The target was the flagellar basal-body rod protein FlgG from Bacillales, possibly a single domain of it: MNRTMMTATNTLNQLQNKIDHISNNIANVDTTAYKKTQTSFNDLLTQSFNNQPSETKEKGRLTTPGIRQGTGAKISQSQLVLSQGPLKTTDRNLDAAFTREDQFFTVSVQGENGVNTRLTRDGAFYLSPNGNDQMLLVTSAGHKVLDENGEPILIEGNIKDIKISETGLLIVDTEEYGKRNFGLGIVSVKNPQFLDRLGGNLLGMPENFNSLGVTEDDIMTALTGDSRNQAAVQQGTLESSNVDLSKEMTDLINVQRSYQFQSRAVTMADQMSGLVNGIR

The starting design was a minibinder of 64 residues: MSEKEENMERLESLTEEMERLVERYDRIRDRGDDDDDDDDDELREIKSEALDISEELKKIIQSQ

Modelled complex:
Amino acid sequence: MNRTMMTATNTLNQLQNKIDHISNNIANVDTTAYKKTQTSFNDLLTQSFNNQPSETKEKGRLTTPGIRQGTGAKISQSQLVLSQGPLKTTDRNLDAAFTREDQFFTVSVQGENGVNTRLTRDGAFYLSPNGNDQMLLVTSAGHKVLDENGEPILIEGNIKDIKISETGLLIVDTEEYGKRNFGLGIVSVKNPQFLDRLGGNLLGMPENFNSLGVTEDDIMTALTGDSRNQAAVQQGTLESSNVDLSKEMTDLINVQRSYQFQSRAVTMADQMSGLVNGIR
Amino acid sequence: MSEKEENMERLESLTEEMERLVERYDRIRDRGDDDDDDDDDELREIKSEALDISEELKKIIQSQ
């Protein structure tokens, strides 16, 4: 396989990865609080040529200075974009959204290996019967919303009124037990680059984060006690996806054009090889 | 016509289709009227068509 075909193969794999991310973003444009994945190409082959002075300089001695040539292959990098999506006002007291980009609710998810804590910006909460005159606070997907102690929120009695404060206190007024407060589990993420997408609008720690040399405290801080006043919750509001559908479709056009250009380069190399073989 | 030539013609057609989708979406967004139920239906159609194009593009690239 010559260098041109190896470069074309690597470029095509990177284009396929970009299509997958664009498609996932488009599919989730209507998903509450979805955080898009951004893919960018990195021009690492230009840097590799500049860092191999003997062979590269000998062949490119008279090439222009700088990096105007670029490479035929780029390495894609994919990362979560945690920017806030547009907020929309609703009529539900159990709808909530953060007004700061770094804050997340904590939820419990049942996995194959037990119960796991996950992060979400999805503040569409619902009450689900839990037996024994109890209601469980859940997300639209049925994940249990956690309190500040990491426990599911169970509400006893006949609920007369329920609302969410600006600091993320769930204020419940029952006929049997009067007013009660539950502190919603809220974390502030300091280093979002370490979070993984773990399904839908759920984020969490990667399984091997300890081998990366970081701890949970390096990545996030629970907003409890005095620090709860830093929580910035807006009741009656939901966060929309941060996906811009026009931008995603335009990026897909750019992928299509990049593929056409790369395919034409391969076709021209094949035609030149055929001409050389036909010359006698 | 060879499969390679058919794929390249299809790619040009997909590019034109996607450009039309962007124009349709931008027209709706520039109006700024969220009360129109017909606009909501058209936005769902644009999303569905864009996903179909992405799948077809992916299949063409994988066939190489």

The site was mostly helical and drew on two distant stretches of the target sequence, L12 to D30 and D244 to S263. Target I26, L245, M249, L252 and I253 formed a hydrophobic patch, surrounded by polar and charged residues such as D20, S23, D30, S246, Q256 and R257. Two binder helices lay against it. Helix 1 brought M18, L21, V22 and Y25 to target M249, while helix 2 ran past target A27, S23 and Q16, and both reached target Y259.

All structures and binding outcomes described here came from computational prediction and were not measured. Each trial was made on the working design, meaning the best one so far, and compared with it.

## Trial 1: M18Q

M18Q greatly reduced predicted binding. In helix 1, M18 had packed against target M249, L252 and I253. Q18 instead touched target M268 and M272 and hydrogen-bonded to Q271, all outside the original site, and binder Q64 lost its hydrogen bond to target Y259.

Glutamine is close to methionine in size, but its amide is costly to bury without hydrogen-bonding partners. That cost may explain why the modelled binder shifted away from the patch. The starting design remained the working design.

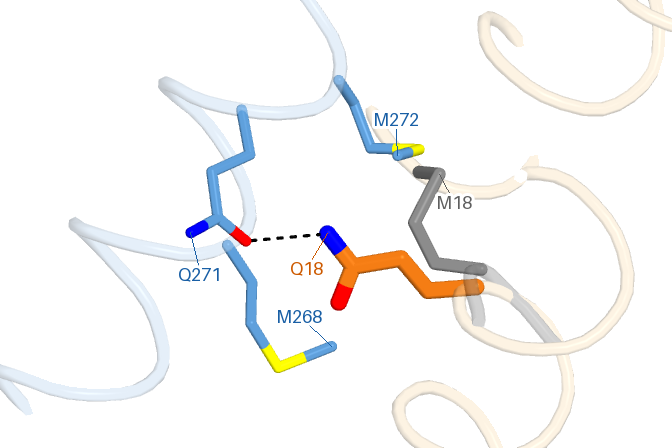
M18Q near target M268, Q271 and M272, with the old binder laid onto the new pose, the old side chain in gray, the new one in orange and target residues in blue. Here and below, any dashes link polar atoms that lie close in one sampled model; the text follows the consensus of the predictions, so the two can differ.

## Trial 2: L11W/A50Y

With L11W/A50Y, the modelled interaction got weaker. In helix 1, W11 kept the leucine's contact with target Y259 and added Q256. In helix 2, Y50 kept the alanine's contacts with target I26 and M249, reached L252 and hydrogen-bonded to the M249 backbone.

Despite these and other gains, binder M8, D26 and I46 lost their contacts with target Q260, S246 and M249, respectively. The larger rings may have displaced their neighbours, though neither could be blamed alone. The pair was dropped.

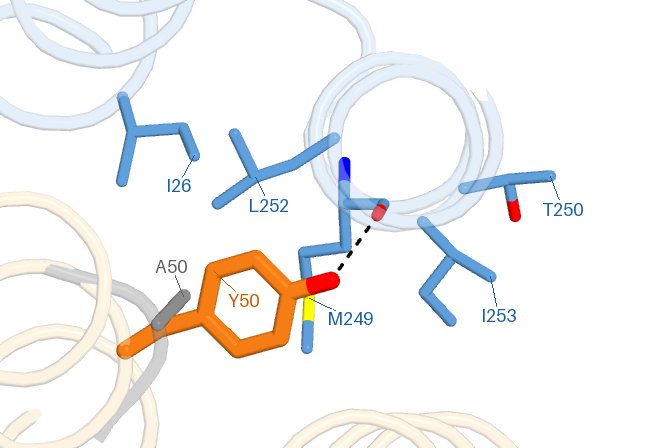
A50Y with target I26, M249, T250, L252 and I253.

## Trial 3: V22I

V22I improved predicted binding. The valine in helix 1 had packed against target M249, and isoleucine kept that contact while extending to T250.

Isoleucine retains valine's branched shape and adds one carbon, which probably filled a little spare room at the edge of the patch. Because the mutation came alone, the gain could be assigned to it. V22I entered the working design.

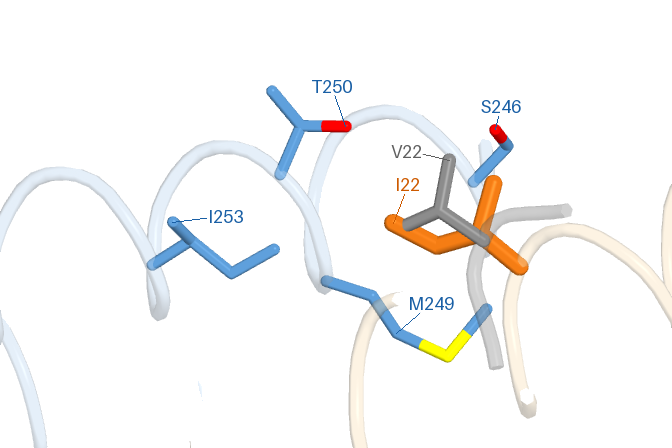
V22I with target S246, M249, T250 and I253.

## Trial 4: M8Y/A50W

M8Y/A50W scored far below the working design. M8 in helix 1 had rested against target Q260, and A50 sat at the hydrophobic patch. The variant could not be placed on the target reliably, so no new contacts could be interpreted.

Tryptophan needs much more space than alanine, and crowding at position 50 would also fit trial 2. However, Y8 might have contributed, and neither mutation was kept.

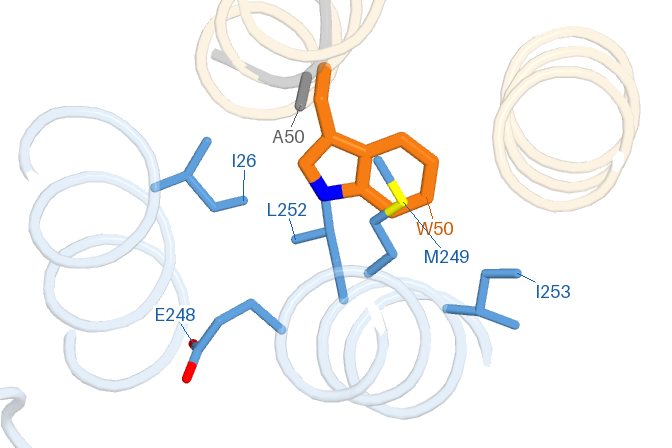
A50W with target I26, E248, M249, L252 and I253.

## Trial 5: Y25I/L51F

The Y25I/L51F variant was expected to be a much weaker binder. In helix 1, I25 still touched target L245 and S246 but lost the tyrosine's contact with M249. In helix 2, F51 stayed against target S23 and A27 but lost the leucine's contact with I26. Binder I46 also left target M249.

Both substitutions were hydrophobic, yet both withdrew from the patch, suggesting that shape mattered as well as chemistry. New contacts with target S23 and L12 apparently did not compensate, and the pair was discarded.

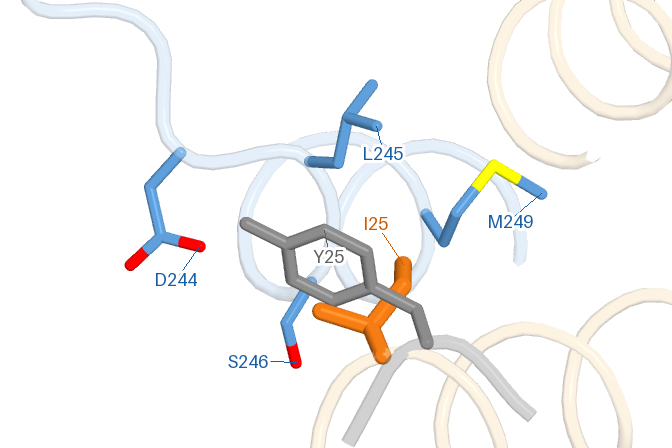
Y25I with target D244, L245, S246 and M249.

## Trial 6: K4L/L51D

Predicted binding fell sharply with K4L/L51D, and the binder took up a different pose. K4 in helix 1 had hydrogen-bonded to target T267, whereas L4 only grazed target S258 and F261. Position 51 left target S23, I26 and A27 altogether, with D51 lying against V276.

Aspartate would bring a charge to a largely nonpolar surface, and it also favors helices less than leucine does. It was the likelier cause, although it was not tested alone. The working design stayed as it was.

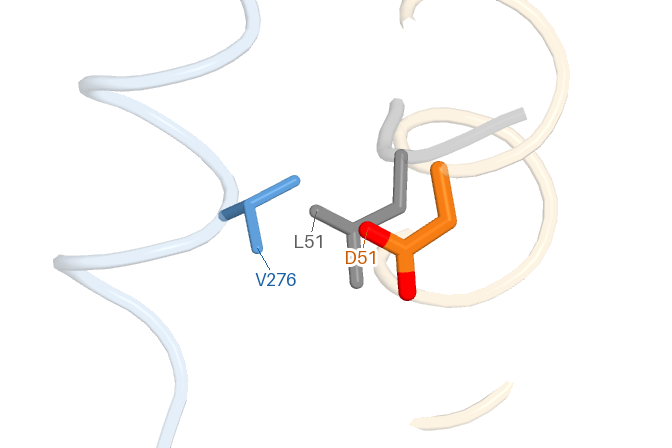
L51D near target V276, with the old binder laid onto the new pose.

## Trial 7: T15G/L57M

The modelled interaction got stronger with T15G/L57M. T15 in helix 1 had packed against target I253 and hydrogen-bonded to Q256, both of which glycine only brushed. In helix 2, M57 kept the leucine's contacts with target L252 and Q256 but not those with I19 and V255.

These local losses did not explain the gain. Elsewhere, binder M8 gained packing against target Y259 and a backbone hydrogen bond to Q260, and binder E19 reached target I253, while binder M18, L21 and I46 lost some packing. A smaller residue and a more flexible one may have let the helices settle differently. Both mutations were carried forward.

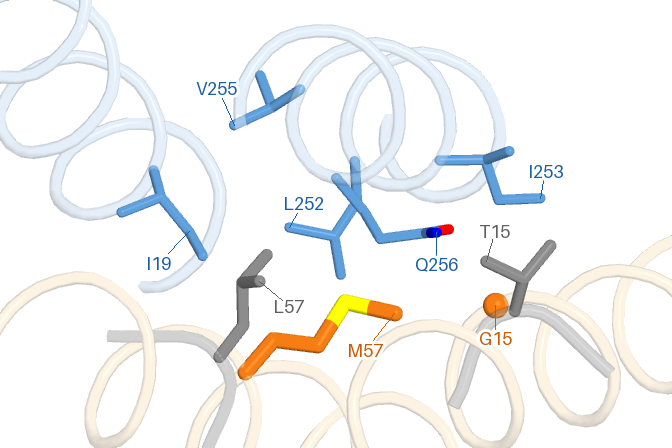
L57M and T15G with target I19, L252, I253, V255 and Q256.

## Trial 8: A50L/I61M

A50L/I61M, both in helix 2, reduced predicted binding. A50 had touched only target M249 in the working design, and leucine added I26 and L245. M61 packed against target Q16, I19 and Y259 as isoleucine had, but lost a backbone hydrogen bond to Q16.

Helix 1 shifted its contacts too: binder M18 left target M249 for L252 and Q256, and binder M8 left target Y259. Once again a larger residue at position 50 accompanied a setback, consistent with limited room there. The pair was not retained.

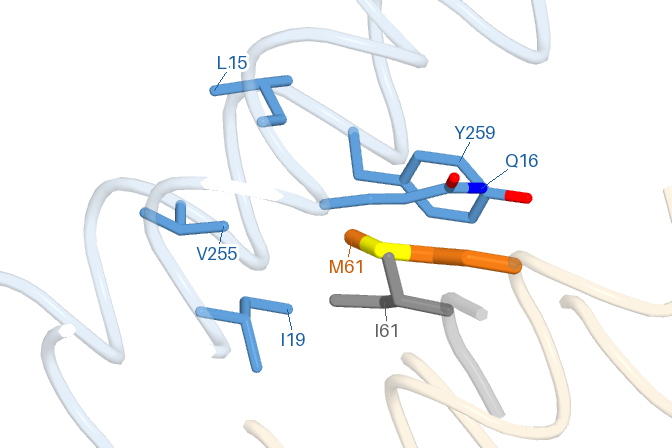
I61M with target L15, Q16, I19, V255 and Y259.

## Trial 9: K4Y

K4Y left predicted binding essentially unchanged. Near the start of helix 1, tyrosine preserved the lysine's hydrogen bond to target T267 and added one to S263.

At the rim of an interface, a new hydrogen bond often just replaces one to water, which may be why it brought no clear benefit. K4 stayed.

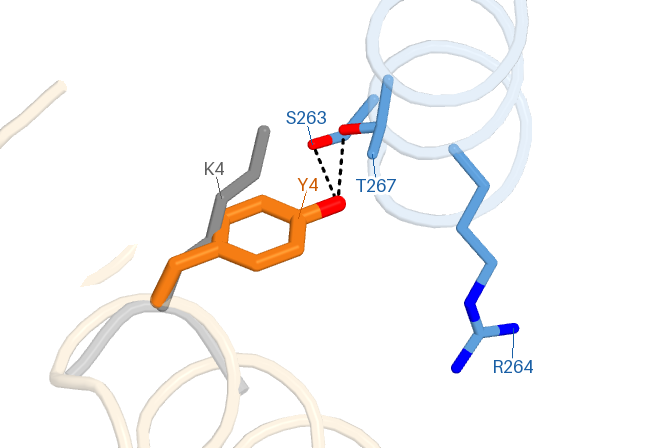
K4Y with target S263, R264 and T267.

## Trial 10: E12R/M18S

E12R/M18S scored about level with the working design. In helix 1, R12 made only glancing contact with target Q256 and Q260, just as glutamate had. S18 kept the methionine's contact with target I253 but lost M249. Binder I53 and S54 picked up target M249 and L252, respectively, while binder Y25 and I61 lost some packing.

Position 18 therefore did not strictly require a hydrophobic residue. Serine may have been short enough to avoid the burial cost proposed for glutamine, though the surrounding sequence had also changed since trial 1. Neither mutation was adopted.

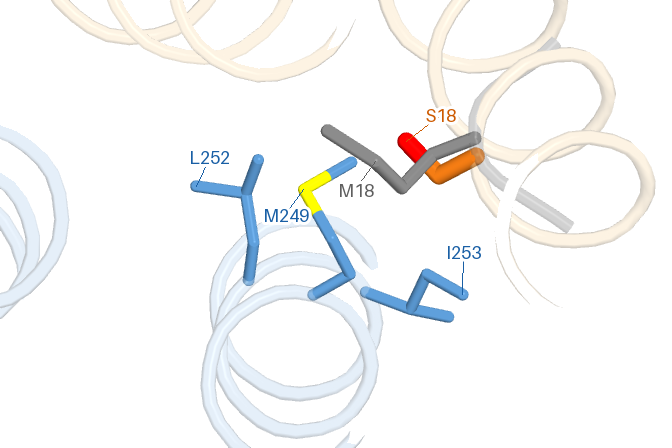
M18S with target M249, L252 and I253.

## Trial 11: K4I/M57F

K4I/M57F gave a weaker modelled interaction. I4 could not form the lysine's hydrogen bond to target T267. F57 spread beyond the methionine's partners, target L252 and Q256, to I19, V255 and Y259.

Nearby on helix 2, binder S54 and E55 lost contacts with target S23, and binder K58 lost its packing against target D20. The rigid ring may have levered this stretch away, but the lost bond at position 4 could also have mattered. K4 and M57 remained.

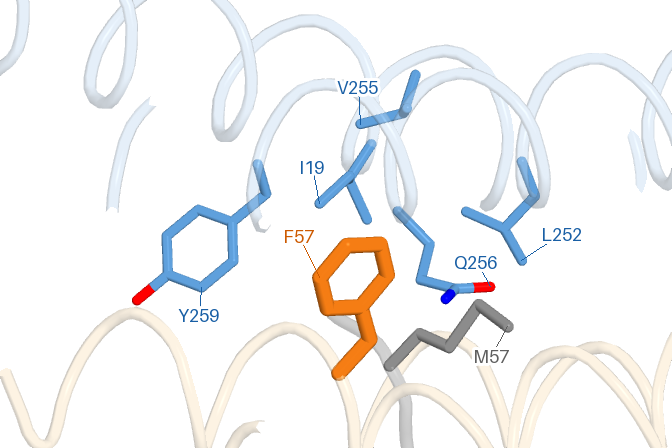
M57F with target I19, L252, V255, Q256 and Y259.

## Trial 12: M18L/L43F

M18L/L43F was expected to be a stronger binder. L18 kept the methionine's contacts with target M249 and I253 and added L252. In helix 2, L43 had made no consistent contact, whereas F43 reached target V29 and L245. Binder L21 and I46 returned to target M249, and binder K47 to target I26, although binder E19, Y25 and S54 gave up some packing.

Leucine plausibly fitted the centre of the patch while phenylalanine covered its edge. Their contributions could not be separated, and both joined the working design.

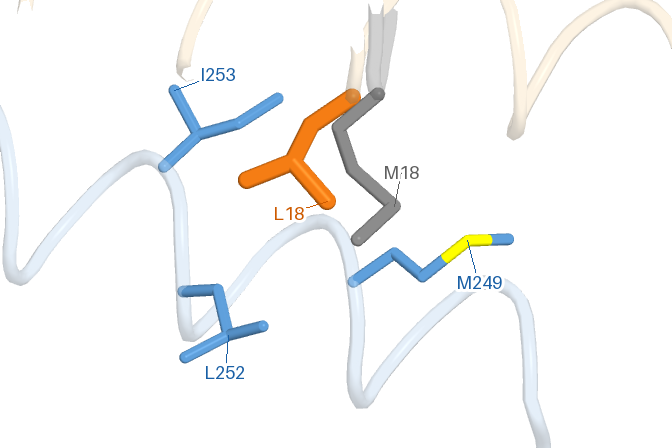
M18L with target M249, L252 and I253.

## Trial 13: I60L/I61M

Predicted binding hardly moved with I60L/I61M. Near the end of helix 2, position 60 only skimmed target Y259 with either side chain. M61 kept the isoleucine's contacts with target Q16 and Y259, and added I19, V255 and a backbone hydrogen bond to Y259.

The extra contacts gave no clear advantage, so the pair was left out. Tolerance of M61 here also pointed toward A50L as the likelier problem in trial 8.

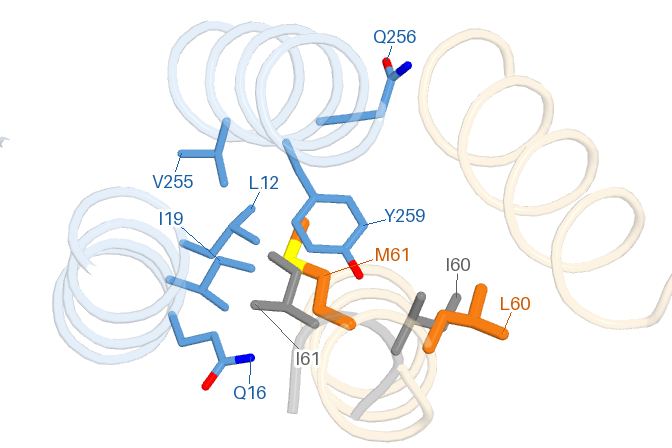
I61M and I60L with target L12, Q16, I19, V255, Q256 and Y259.

## Trial 14: E12D

E12D made no appreciable difference to the modelled interaction. The glutamate in helix 1 had lain at the fringe of target Q256 and Q260, and the shorter aspartate hydrogen-bonded to Q260. Binder K4 gained hydrogen bonds to target S263 and T267, and binder L11 reached target Q256.

As in trial 9, added polar contacts at the rim seemed to count for little. E12 was retained.

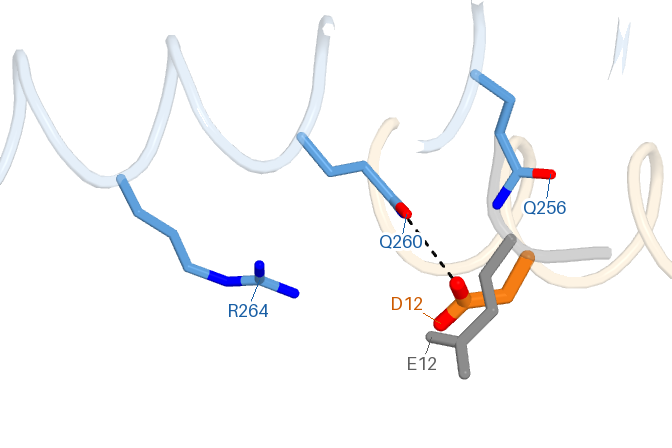
E12D with target Q256, Q260 and R264.

## Trial 15: M8L

M8L scored about the same as the working design. Leucine reproduced the methionine's packing against target Y259, Q260 and S263 and its backbone hydrogen bond to Q260. Binder Q64 gained a hydrogen bond to target Y259.

The two similarly sized nonpolar residues appeared interchangeable at this end of helix 1, and M8 stayed.

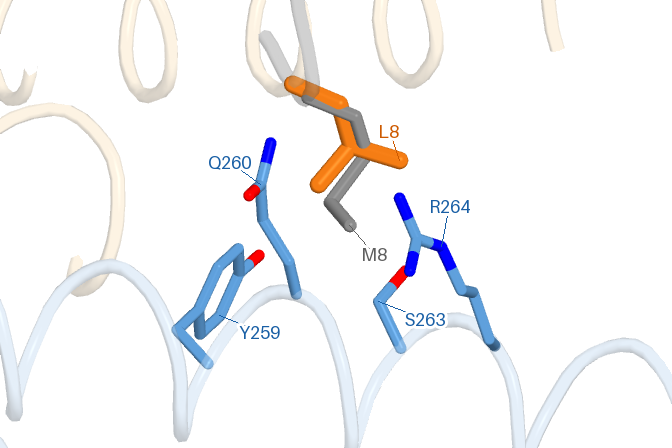
M8L with target Y259, Q260, S263 and R264.

## The final design and what the predictions favored

The best design overall came from trial 12 and carried T15G/M18L/V22I/L43F/L57M: MSEKEENMERLESLGEELERLIERYDRIRDRGDDDDDDDDDEFREIKSEALDISEEMKKIIQSQ

It was predicted to bind far more strongly than the starting design, and its interface was modelled with confidence.

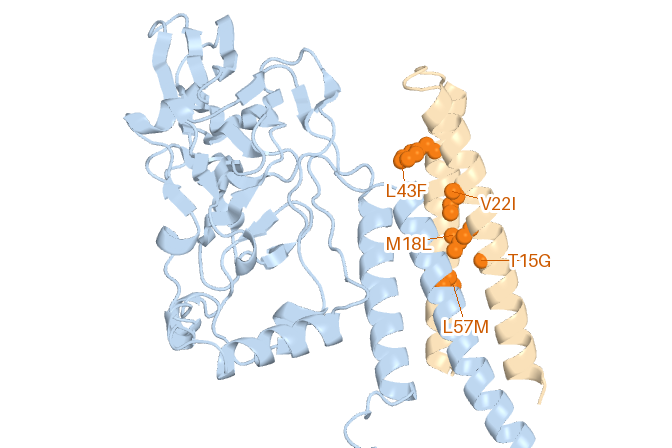
The whole final complex, with the target in pale blue, the binder in pale orange and the side chains that differ from the start as orange spheres.

The predictions favored closely fitted nonpolar side chains around target M249, supplied by binder L18, L21, I22, I46 and A50. Aromatic binder Y25 and F43 covered target L245, and binder L51 lay against target I26 and A27. Farther along, flexible binder M57, favored together with G15, met target L252 and Q256, while binder M8, L11 and I61 packed around target Y259. Of the mutations kept, only V22I was shown to help on its own.

Around this core, the final model had complementary polar partners. Binder E19, K47 and K58 formed salt bridges with target R257, D30 and D20, respectively, and binder D26 and S54 hydrogen-bonded to target S246 and S23. These five binder positions were never mutated, so their importance remained untested. Extra hydrogen bonds from binder positions 4 and 12 offered no clear predicted gain.

The clearest thing to avoid was glutamine at binder position 18. Evidence from paired mutations also argued against enlarging A50, replacing L51 with aspartate or phenylalanine, shortening Y25 to isoleucine, or putting phenylalanine at position 57. Overall, the predictions favored side chains that filled the available space while leaving their neighbours seated on the target.